User: The target is a DUF5666 domain-containing protein, possibly one domain of it: MSLPNLDRLVATKGTKLVNDTTEVTATIAGIFVLEDTVFTSIKVSGTDAKSTYITTPATAIKAGALITGQGVLFSGVKLTSGSVNLILG

The starting nanobody is: EVQLVESGGGLVQPGGSLRLSCAASGFTISDYAMSWVRQAPGKGLEWIGTILPNGLTEYNPSLKSLVTISRDNSKNTLYLQMNSLRAEDTATYYCAAMTVITVKGDDPLDDYWGQGTTVTVSS

In silico complex, binder last:
């Protein structure tokens, strides 16, 4: 079993709940999906990189999923629907 | 050699409480996102909650008032406390070392799951 790259989640700087469609700009170590969620964007360095991190972007990501950039921090998140808790880094 | 063993299930009356345990071996639970998931008869999997390596807990919003996840790192054991149990809480409860969706994934790739422990809430 290889250890997932969770180093950034160990040294977090708090969390932020996102349950609306307002874009949040922040330094984001991870995205924890609280309810089935469809993303409008997941940004890296200001540029949407959603398709890099989500294989089936039209399908809701199921509650309980944890999305990380494996050493890359996200710079922004915007939802189409659902609810997530952003793990700030 | 990686093993997760759930225990503590059984028959409980509505309104009752139950604490489930998940003993882990072959890895250190504090290095992983550890989750509880349940499956009611004839239904799909339902995520209950997760504890992250830093101790942060996340819960399914519909269950948040009824459940508490904790762990004892010295015993390498994950717990699920359930209160005010109802008939719809009848399910098999699993603990899992949930993998991180890392690159182009929305499903876990290297999840480890226990065999489950069955909770029956009889009216």
């Amino acid at each position: 079993m290889s250890l997932p790259n969770l180093d950034r989640l160990v040294a977090t700087k708090g969390t932020k709940l996102v349950n609306d469609t307002t874009e949040v700009t922040a330094t984001i170590a991870g995205i924890f999906v609280l309810e089935d969620t469809v993303f409008t964007s997941i940004k890296v360095s200001g540029t949407d990189a959603k398709s890099t991190y989500i294989t089936t972007p039209a399908t809701a990501i199921k509650a309980g999923a944890l999305i990380t950039g494996q050493g890359v921090l996200f710079s922004g998140v915007k939802l189409t629907s659902g609810s997530v808790n952003l793990i700030l880094g | 050699e990686v093993q997760l063993v759930e225990s503590g299930g059984g028959l409980v009356q509505p309104g009752g409480s139950l604490r489930l345990s998940c003993a882990a071996s072959g890895f250190t639970i504090s290095d992983y996102a550890m989750s509880w998931v349940r499956q009611a008869p004839g239904k799909g999997l339902e995520w209950i909650g997760t504890i992250l390596p830093n101790g942060l807990t996340e819960y399914n919003p519909s269950l948040k008032s009824l459940v508490t996840i904790s762990r004892d790192n010295s015993k390498n054991t994950l717990y699920l406390q359930m209160n005010s149990l109802r008939a719809e809480d009848t399910a098999t409860y699993y603990c899992a070392a949930m993998t991180v969706i890392t690159v182009k994934g929305d499903d876990p790739l290297d999840d480890y799951w226990g065999q489950g422990t069955t909770v029956t809430v009889s009216s």

Model: All structures and binding changes discussed here are computational predictions, not experimental observations.

User: Numbering each chain sequentially, the first design makes binder substitutions Ala33Leu in CDR1 and Glu58Phe in CDR2. Ala33 grazes target Leu6, while Glu58 lies against target Phe32 and hydrogen-bonds to Asn85. What happens?

Model: The pair is predicted to be strongly advantageous and becomes the parent, the basis for further substitutions. Leu33 meets target Leu66, and Phe58 covers target Thr15, Phe32, Leu34, Asn85 and Ile87. Burying this largely nonpolar surface probably helps, though neither substitution can take sole credit.

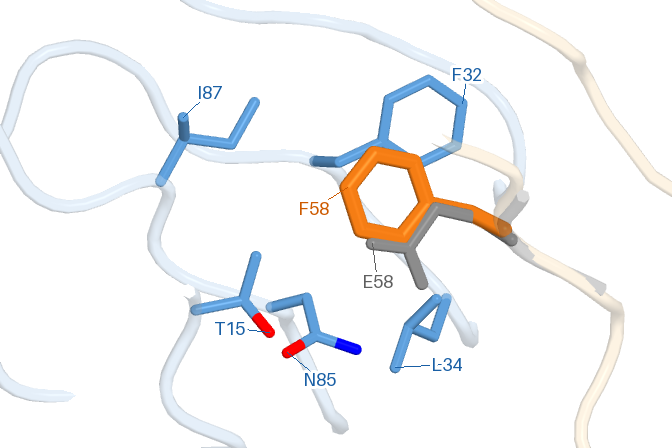
Glu58Phe beside target Thr15, Phe32, Leu34, Asn85 and Ile87, with the old side chain gray, the new orange and the target blue. The close-ups each come from a single predicted structure, whose polar contacts are dashed; the text follows the consensus of the predictions, so the two can differ.

User: What about Asp110Tyr in CDR3, where the aspartate has no stable target contact?

Model: It is predicted to be advantageous and is carried forward. Tyr110 only brushes target Gly64, but binder Asp107 and Pro108 now engage target Lys62. The benefit may be indirect, through a better-positioned loop.

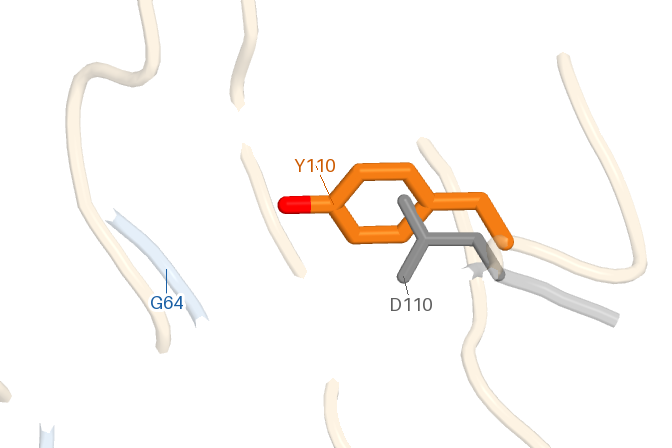
Asp110Tyr with target Gly64.

User: Binder Asp107 now rests on target Lys62 and hydrogen-bonds to its backbone. How does Asp107Asn fare?

Model: The substitution is predicted to be tolerated, without gain, so the parent stays. Asparagine keeps both interactions, suggesting that the negative charge is dispensable.

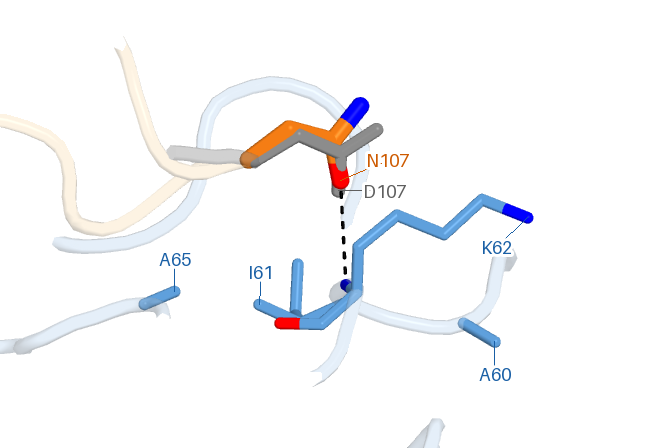
Asp107Asn near target Ala60, Ile61, Lys62 and Ala65.

User: In CDR1, Tyr32 lies against target Met1 and bonds to its backbone. What does Tyr32Val do?

Model: Valine is predicted to be tolerated, and the parent is unchanged. Val32 touches target Leu3 instead, so one nonpolar contact may stand in for another.

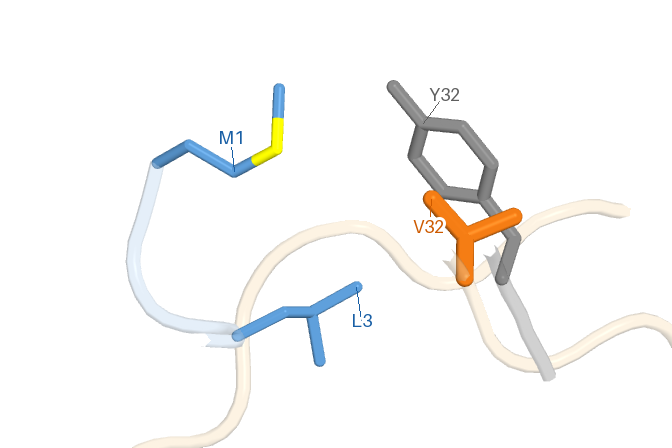
Tyr32Val with target Met1 and Leu3.

User: Binder Phe58 spans target Thr15, Phe32, Leu34, Asn85 and Ile87. What if Phe58Tyr adds a hydroxyl?

Model: That is predicted to be damaging, so phenylalanine stays. Tyr58 gains a hydrogen bond to target Asn85 but loses Thr15. The bond apparently cannot repay the altered packing or the cost of taking a hydroxyl out of water.

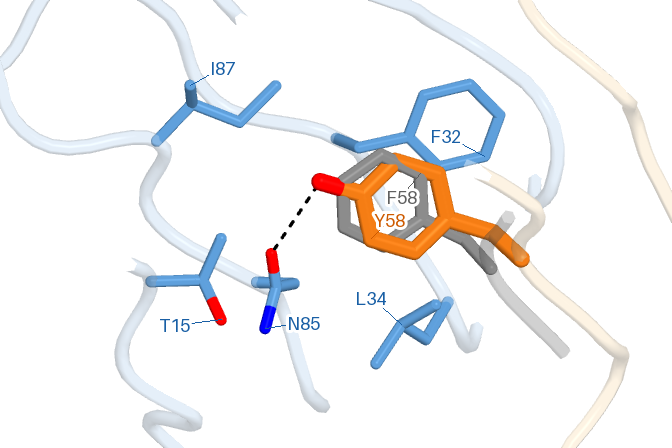
Phe58Tyr among target Thr15, Phe32, Leu34, Asn85 and Ile87.

User: And Phe58Lys, on that same patch?

Model: This design is predicted to be severely damaging. Lys58 keeps target Phe32 and bonds to Asn85, but gives up Thr15, Leu34 and Ile87. Binder Tyr32, Leu52 and Asn54 lose contacts too. A flexible, charged chain probably covers this patch poorly.

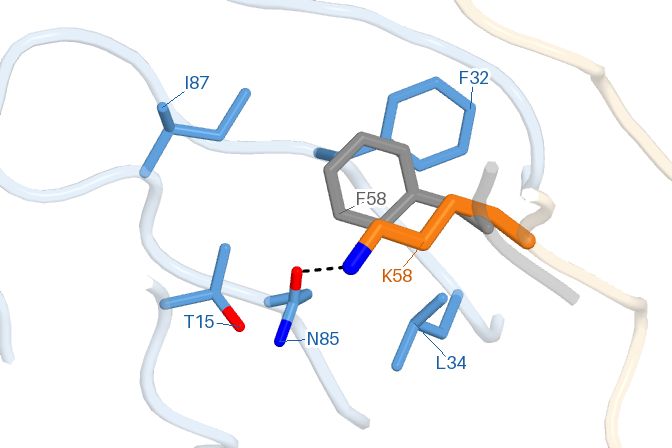
Phe58Lys among target Thr15, Phe32, Leu34, Asn85 and Ile87.

User: How about Tyr32Ile with Gly105Glu in CDR3? Tyr32 contacts target Met1, and Gly105 shares a backbone hydrogen bond with target Tyr53.

Model: Together they are predicted to be tolerated, leaving the parent in place. Ile32 still touches Met1, and Glu105 skims target Thr55. Both original hydrogen bonds disappear, so neither seems essential.

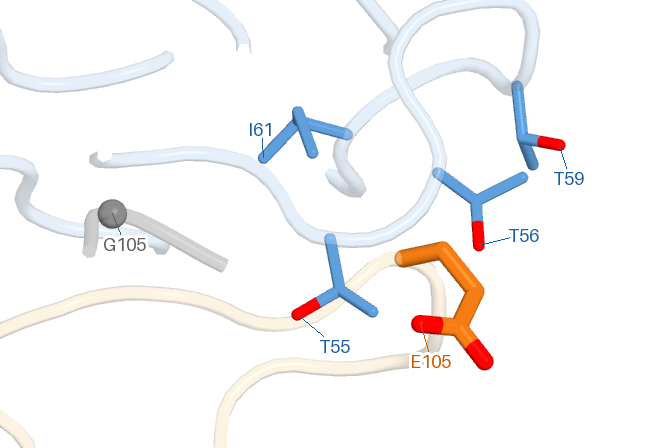
Gly105Glu near target Thr55, Thr56, Thr59 and Ile61, with the parent overlaid on the new pose.

User: Another design pairs Asn54Asp with Phe58Ala in CDR2. Asn54 bonds to the backbone of target Leu9, and Phe58 covers the patch around target Phe32. What is the result?

Model: The combination is predicted to be highly damaging and is dropped. Asp54 touches target Val10 without the Leu9 bond, and Ala58 reaches only Phe32. Losing the ring is a plausible cause, but the new charge could contribute.

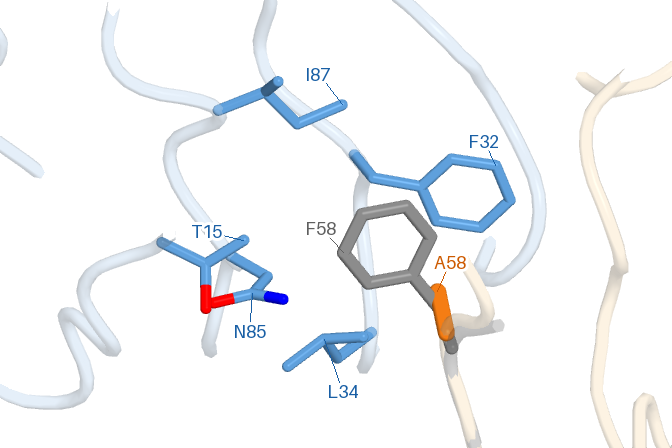
Phe58Ala with target Thr15, Phe32, Leu34, Asn85 and Ile87.

User: In CDR3, Lys104 bonds to the backbone of target Ser51 and lies along Thr52, Tyr53 and Ile54. Does Lys104Ser matter?

Model: It is predicted to be tolerated, and the parent stands. Ser104 trades those contacts for a backbone hydrogen bond with target Thr55, which may offset the lost packing.

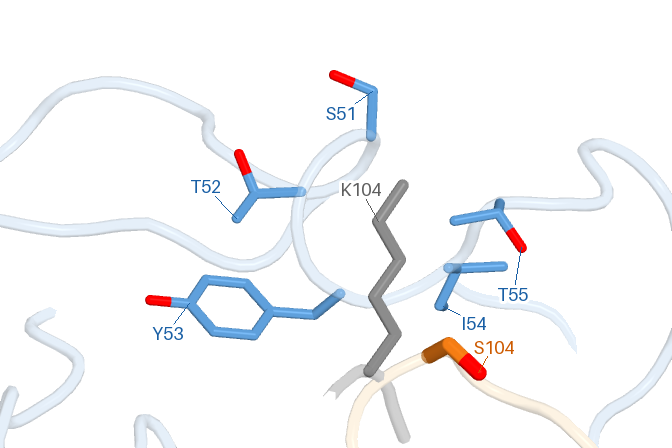
Lys104Ser beside target Ser51 through Thr55.

User: Pro53 in CDR2 sits against target Leu6. What about Pro53Val?

Model: Valine is predicted to be tolerated but is not kept. It also meets Leu6, so a small nonpolar side chain seems sufficient.

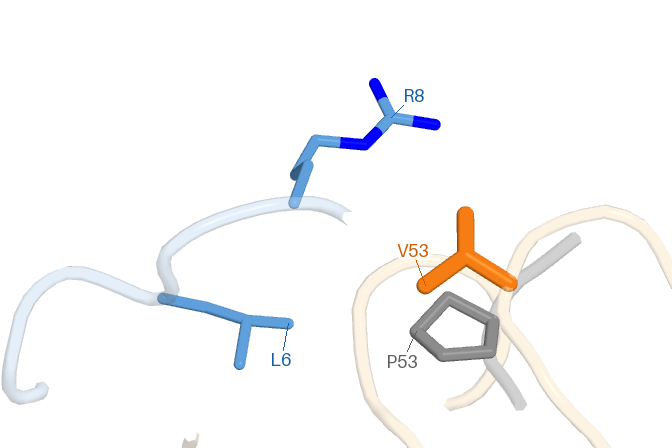
Pro53Val with target Leu6 and Arg8.

User: What about Phe58Leu with Tyr59Met? Phe58 covers the patch around target Phe32, while its CDR2 neighbor Tyr59 hardly reaches target Leu34.

Model: This pair is predicted to be damaging and is set aside. Leu58 holds only target Phe32 and Asn85, Met59 stays peripheral, and binder Tyr32, Leu33 and Leu52 lose contacts. Leucine may lack the ring's breadth, although its effect is not isolated.

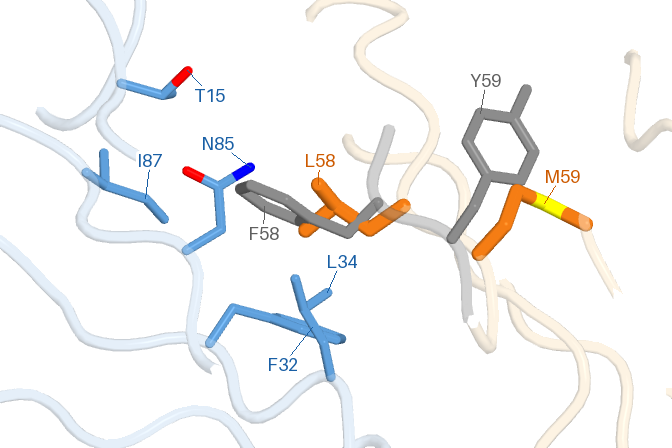
Phe58Leu and Tyr59Met near target Thr15, Phe32, Leu34, Asn85 and Ile87.

User: Leu52 in CDR2 also leans on target Phe32. How does Leu52Lys do?

Model: It is predicted to be severely damaging, so leucine stays. No reliable binding pose emerges, leaving the new contacts unknown. A charge is probably costly against this hydrophobic surface.

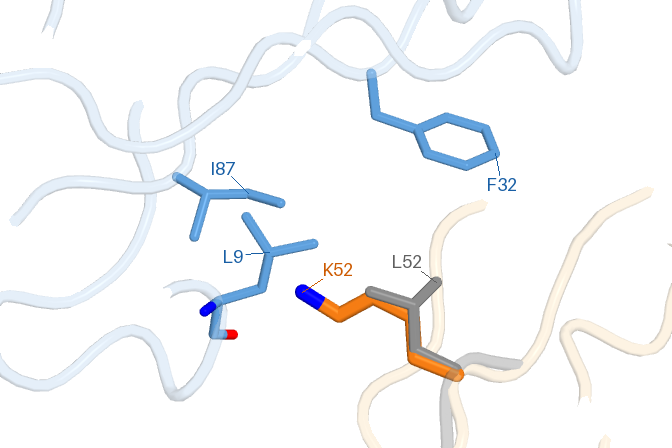
Leu52Lys overlaid on the parent's pose, with target Leu9, Phe32 and Ile87.

User: Suppose Asp31Tyr in CDR1 accompanies Gly105Tyr. Asp31 lightly touches target Met1, Ser2, Leu3 and Leu6, and Gly105 bonds to target Tyr53. What follows?

Model: The two are predicted to be tolerated, without displacing the parent. Tyr31 grazes Leu3. Tyr105 keeps the backbone bond, meets target Ile67 and hydrogen-bonds to Gln70. The contacts do not explain why no gain follows.

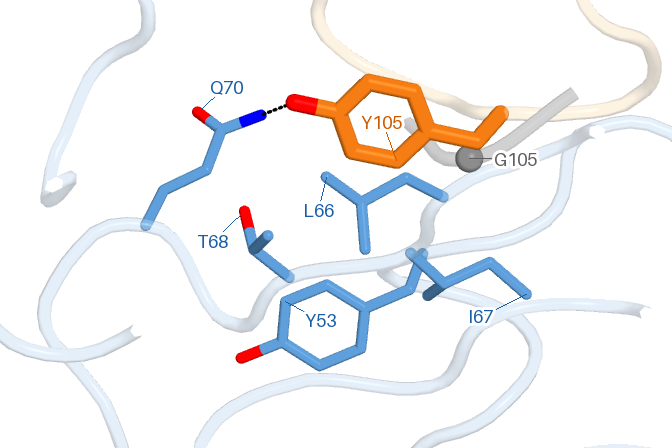
Gly105Tyr with target Tyr53, Leu66, Ile67, Thr68 and Gln70.

User: And Phe58Gln with Tyr59Met, replacing the ring on the target's Phe32 patch and the tyrosine near target Leu34?

Model: These are predicted to be damaging and are not retained. Gln58 keeps Phe32 and bonds to target Asn85 but loses Thr15, Leu34 and Ile87, while Met59 remains marginal. Again, a polar bond seems a poor exchange for broad packing.

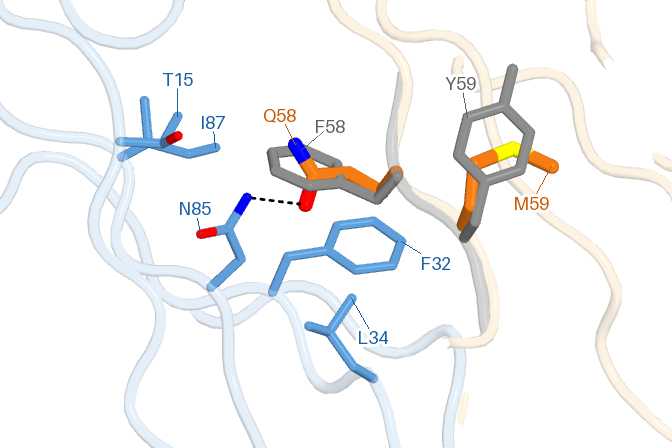
Phe58Gln and Tyr59Met near target Thr15, Phe32, Leu34, Asn85 and Ile87.

User: What does Tyr59Val do alone, given that tyrosine's slight contact with target Leu34?

Model: It is predicted to be tolerated, with the parent unchanged. Val59 is just as peripheral. This points toward position 58 in the damaging pairs, though Tyr59Met itself is not tested alone.

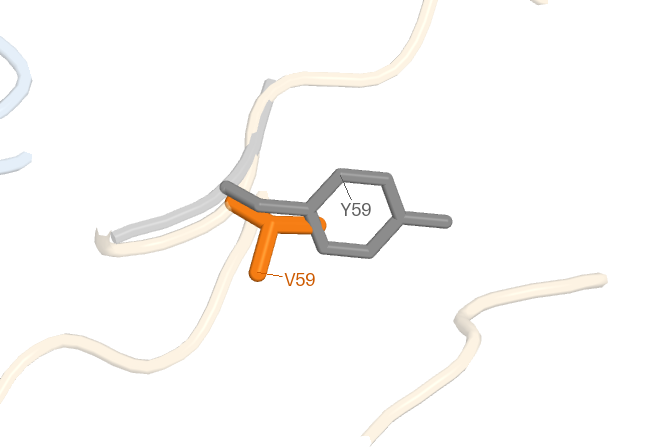
Tyr59Val, with no target residue close enough to draw.

User: Thr102 in CDR3 just reaches target Gln70. What about Thr102Ser?

Model: Serine is predicted to be tolerated but is not adopted. The faint contact persists, so threonine's methyl group probably adds little.

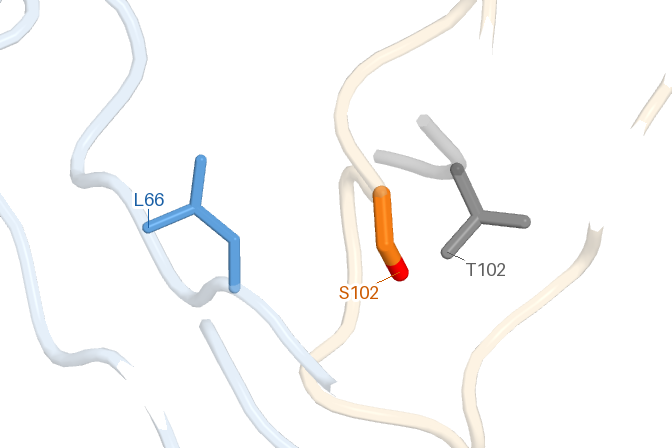
Thr102Ser with target Leu66.

User: Also in CDR3, Met98 brushes target Leu3 and Gly64, and Asp107 bonds to target Lys62. How do Met98Gly and Asp107Glu fare together?

Model: They are predicted to be tolerated, and the parent remains. Gly98 has no lasting contact, and Glu107 touches Lys62 without the bond. Binder Tyr32, Leu33 and Leu52 also lose contacts, so the unchanged outcome is hard to explain.

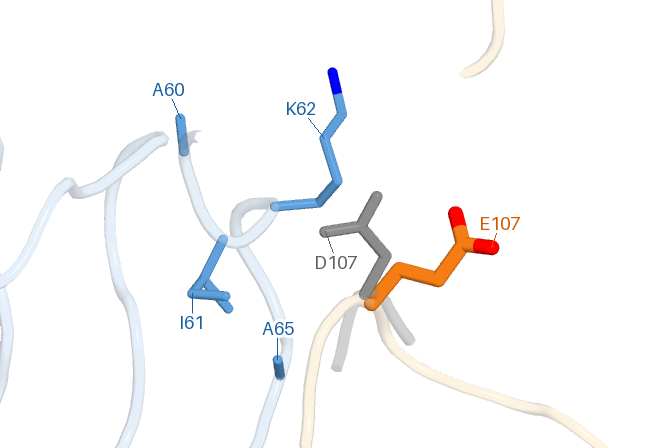
Asp107Glu near target Ala60, Ile61, Lys62 and Ala65.

User: Asp106 in CDR3 rests on target Thr55, bonding to its backbone and side chain. What does Asp106Gly do?

Model: It is predicted to be advantageous and gives the new parent. Gly106 only skims target Thr55, Ile61 and Ala65, but the backbone of binder Gly105 gains a bond to Thr55. Binder Leu56 loses target Thr15. Glycine's flexibility may let CDR3 settle more comfortably against the target.

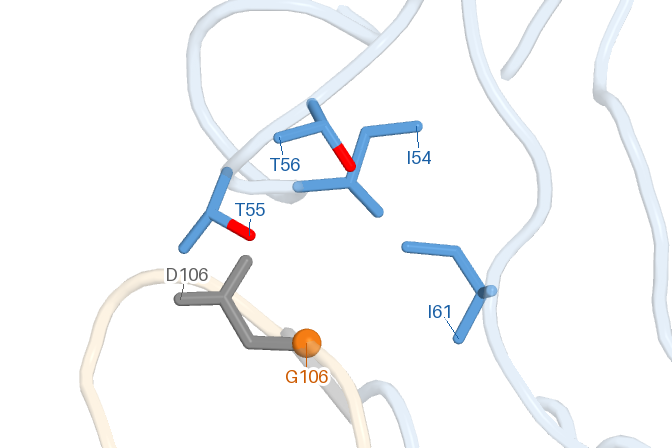
Asp106Gly with target Ile54, Thr55, Thr56 and Ile61.

User: Which design is best overall?

Model: The one combining Ala33Leu, Glu58Phe, Asp106Gly and Asp110Tyr, predicted to be strongly advantageous over the start: EVQLVESGGGLVQPGGSLRLSCAASGFTISDYLMSWVRQAPGKGLEWIGTILPNGLTFYNPSLKSLVTISRDNSKNTLYLQMNSLRAEDTATYYCAAMTVITVKGGDPLYDYWGQGTTVTVSS

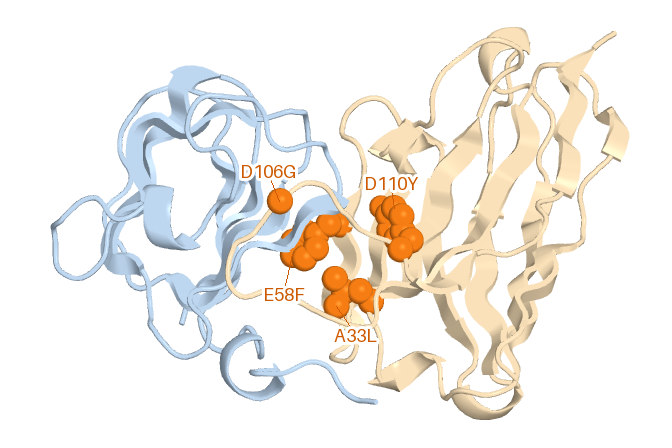
The final complex, with the target pale blue, the binder pale orange and side chains that differ from the start as orange spheres.

User: What does this target want from a binder?

Model: The predictions favor hydrophobic coverage of the strand surface around target Phe32. Phenylalanine is the best residue tried at binder position 58, with Leu52 and framework Trp47 packing nearby. Binder Leu33 and Ile101 add nonpolar contact with target Leu3 and Leu66, though their individual contributions are untested.

In CDR3, the predictions favor glycine at 106 and tyrosine at 110, apparently because they help neighboring residues engage target Thr55 and Lys62. Binder positions 31, 32, 53, 59, 98, 102, 104, 105 and 107 each accept some change, alone or paired, without clear benefit.

The predictions disfavor lysine at binder position 52 or 58, and every design with a smaller or more polar residue at 58. A hydrogen bond to target Asn85 is not expected to make up for the packing that phenylalanine provides.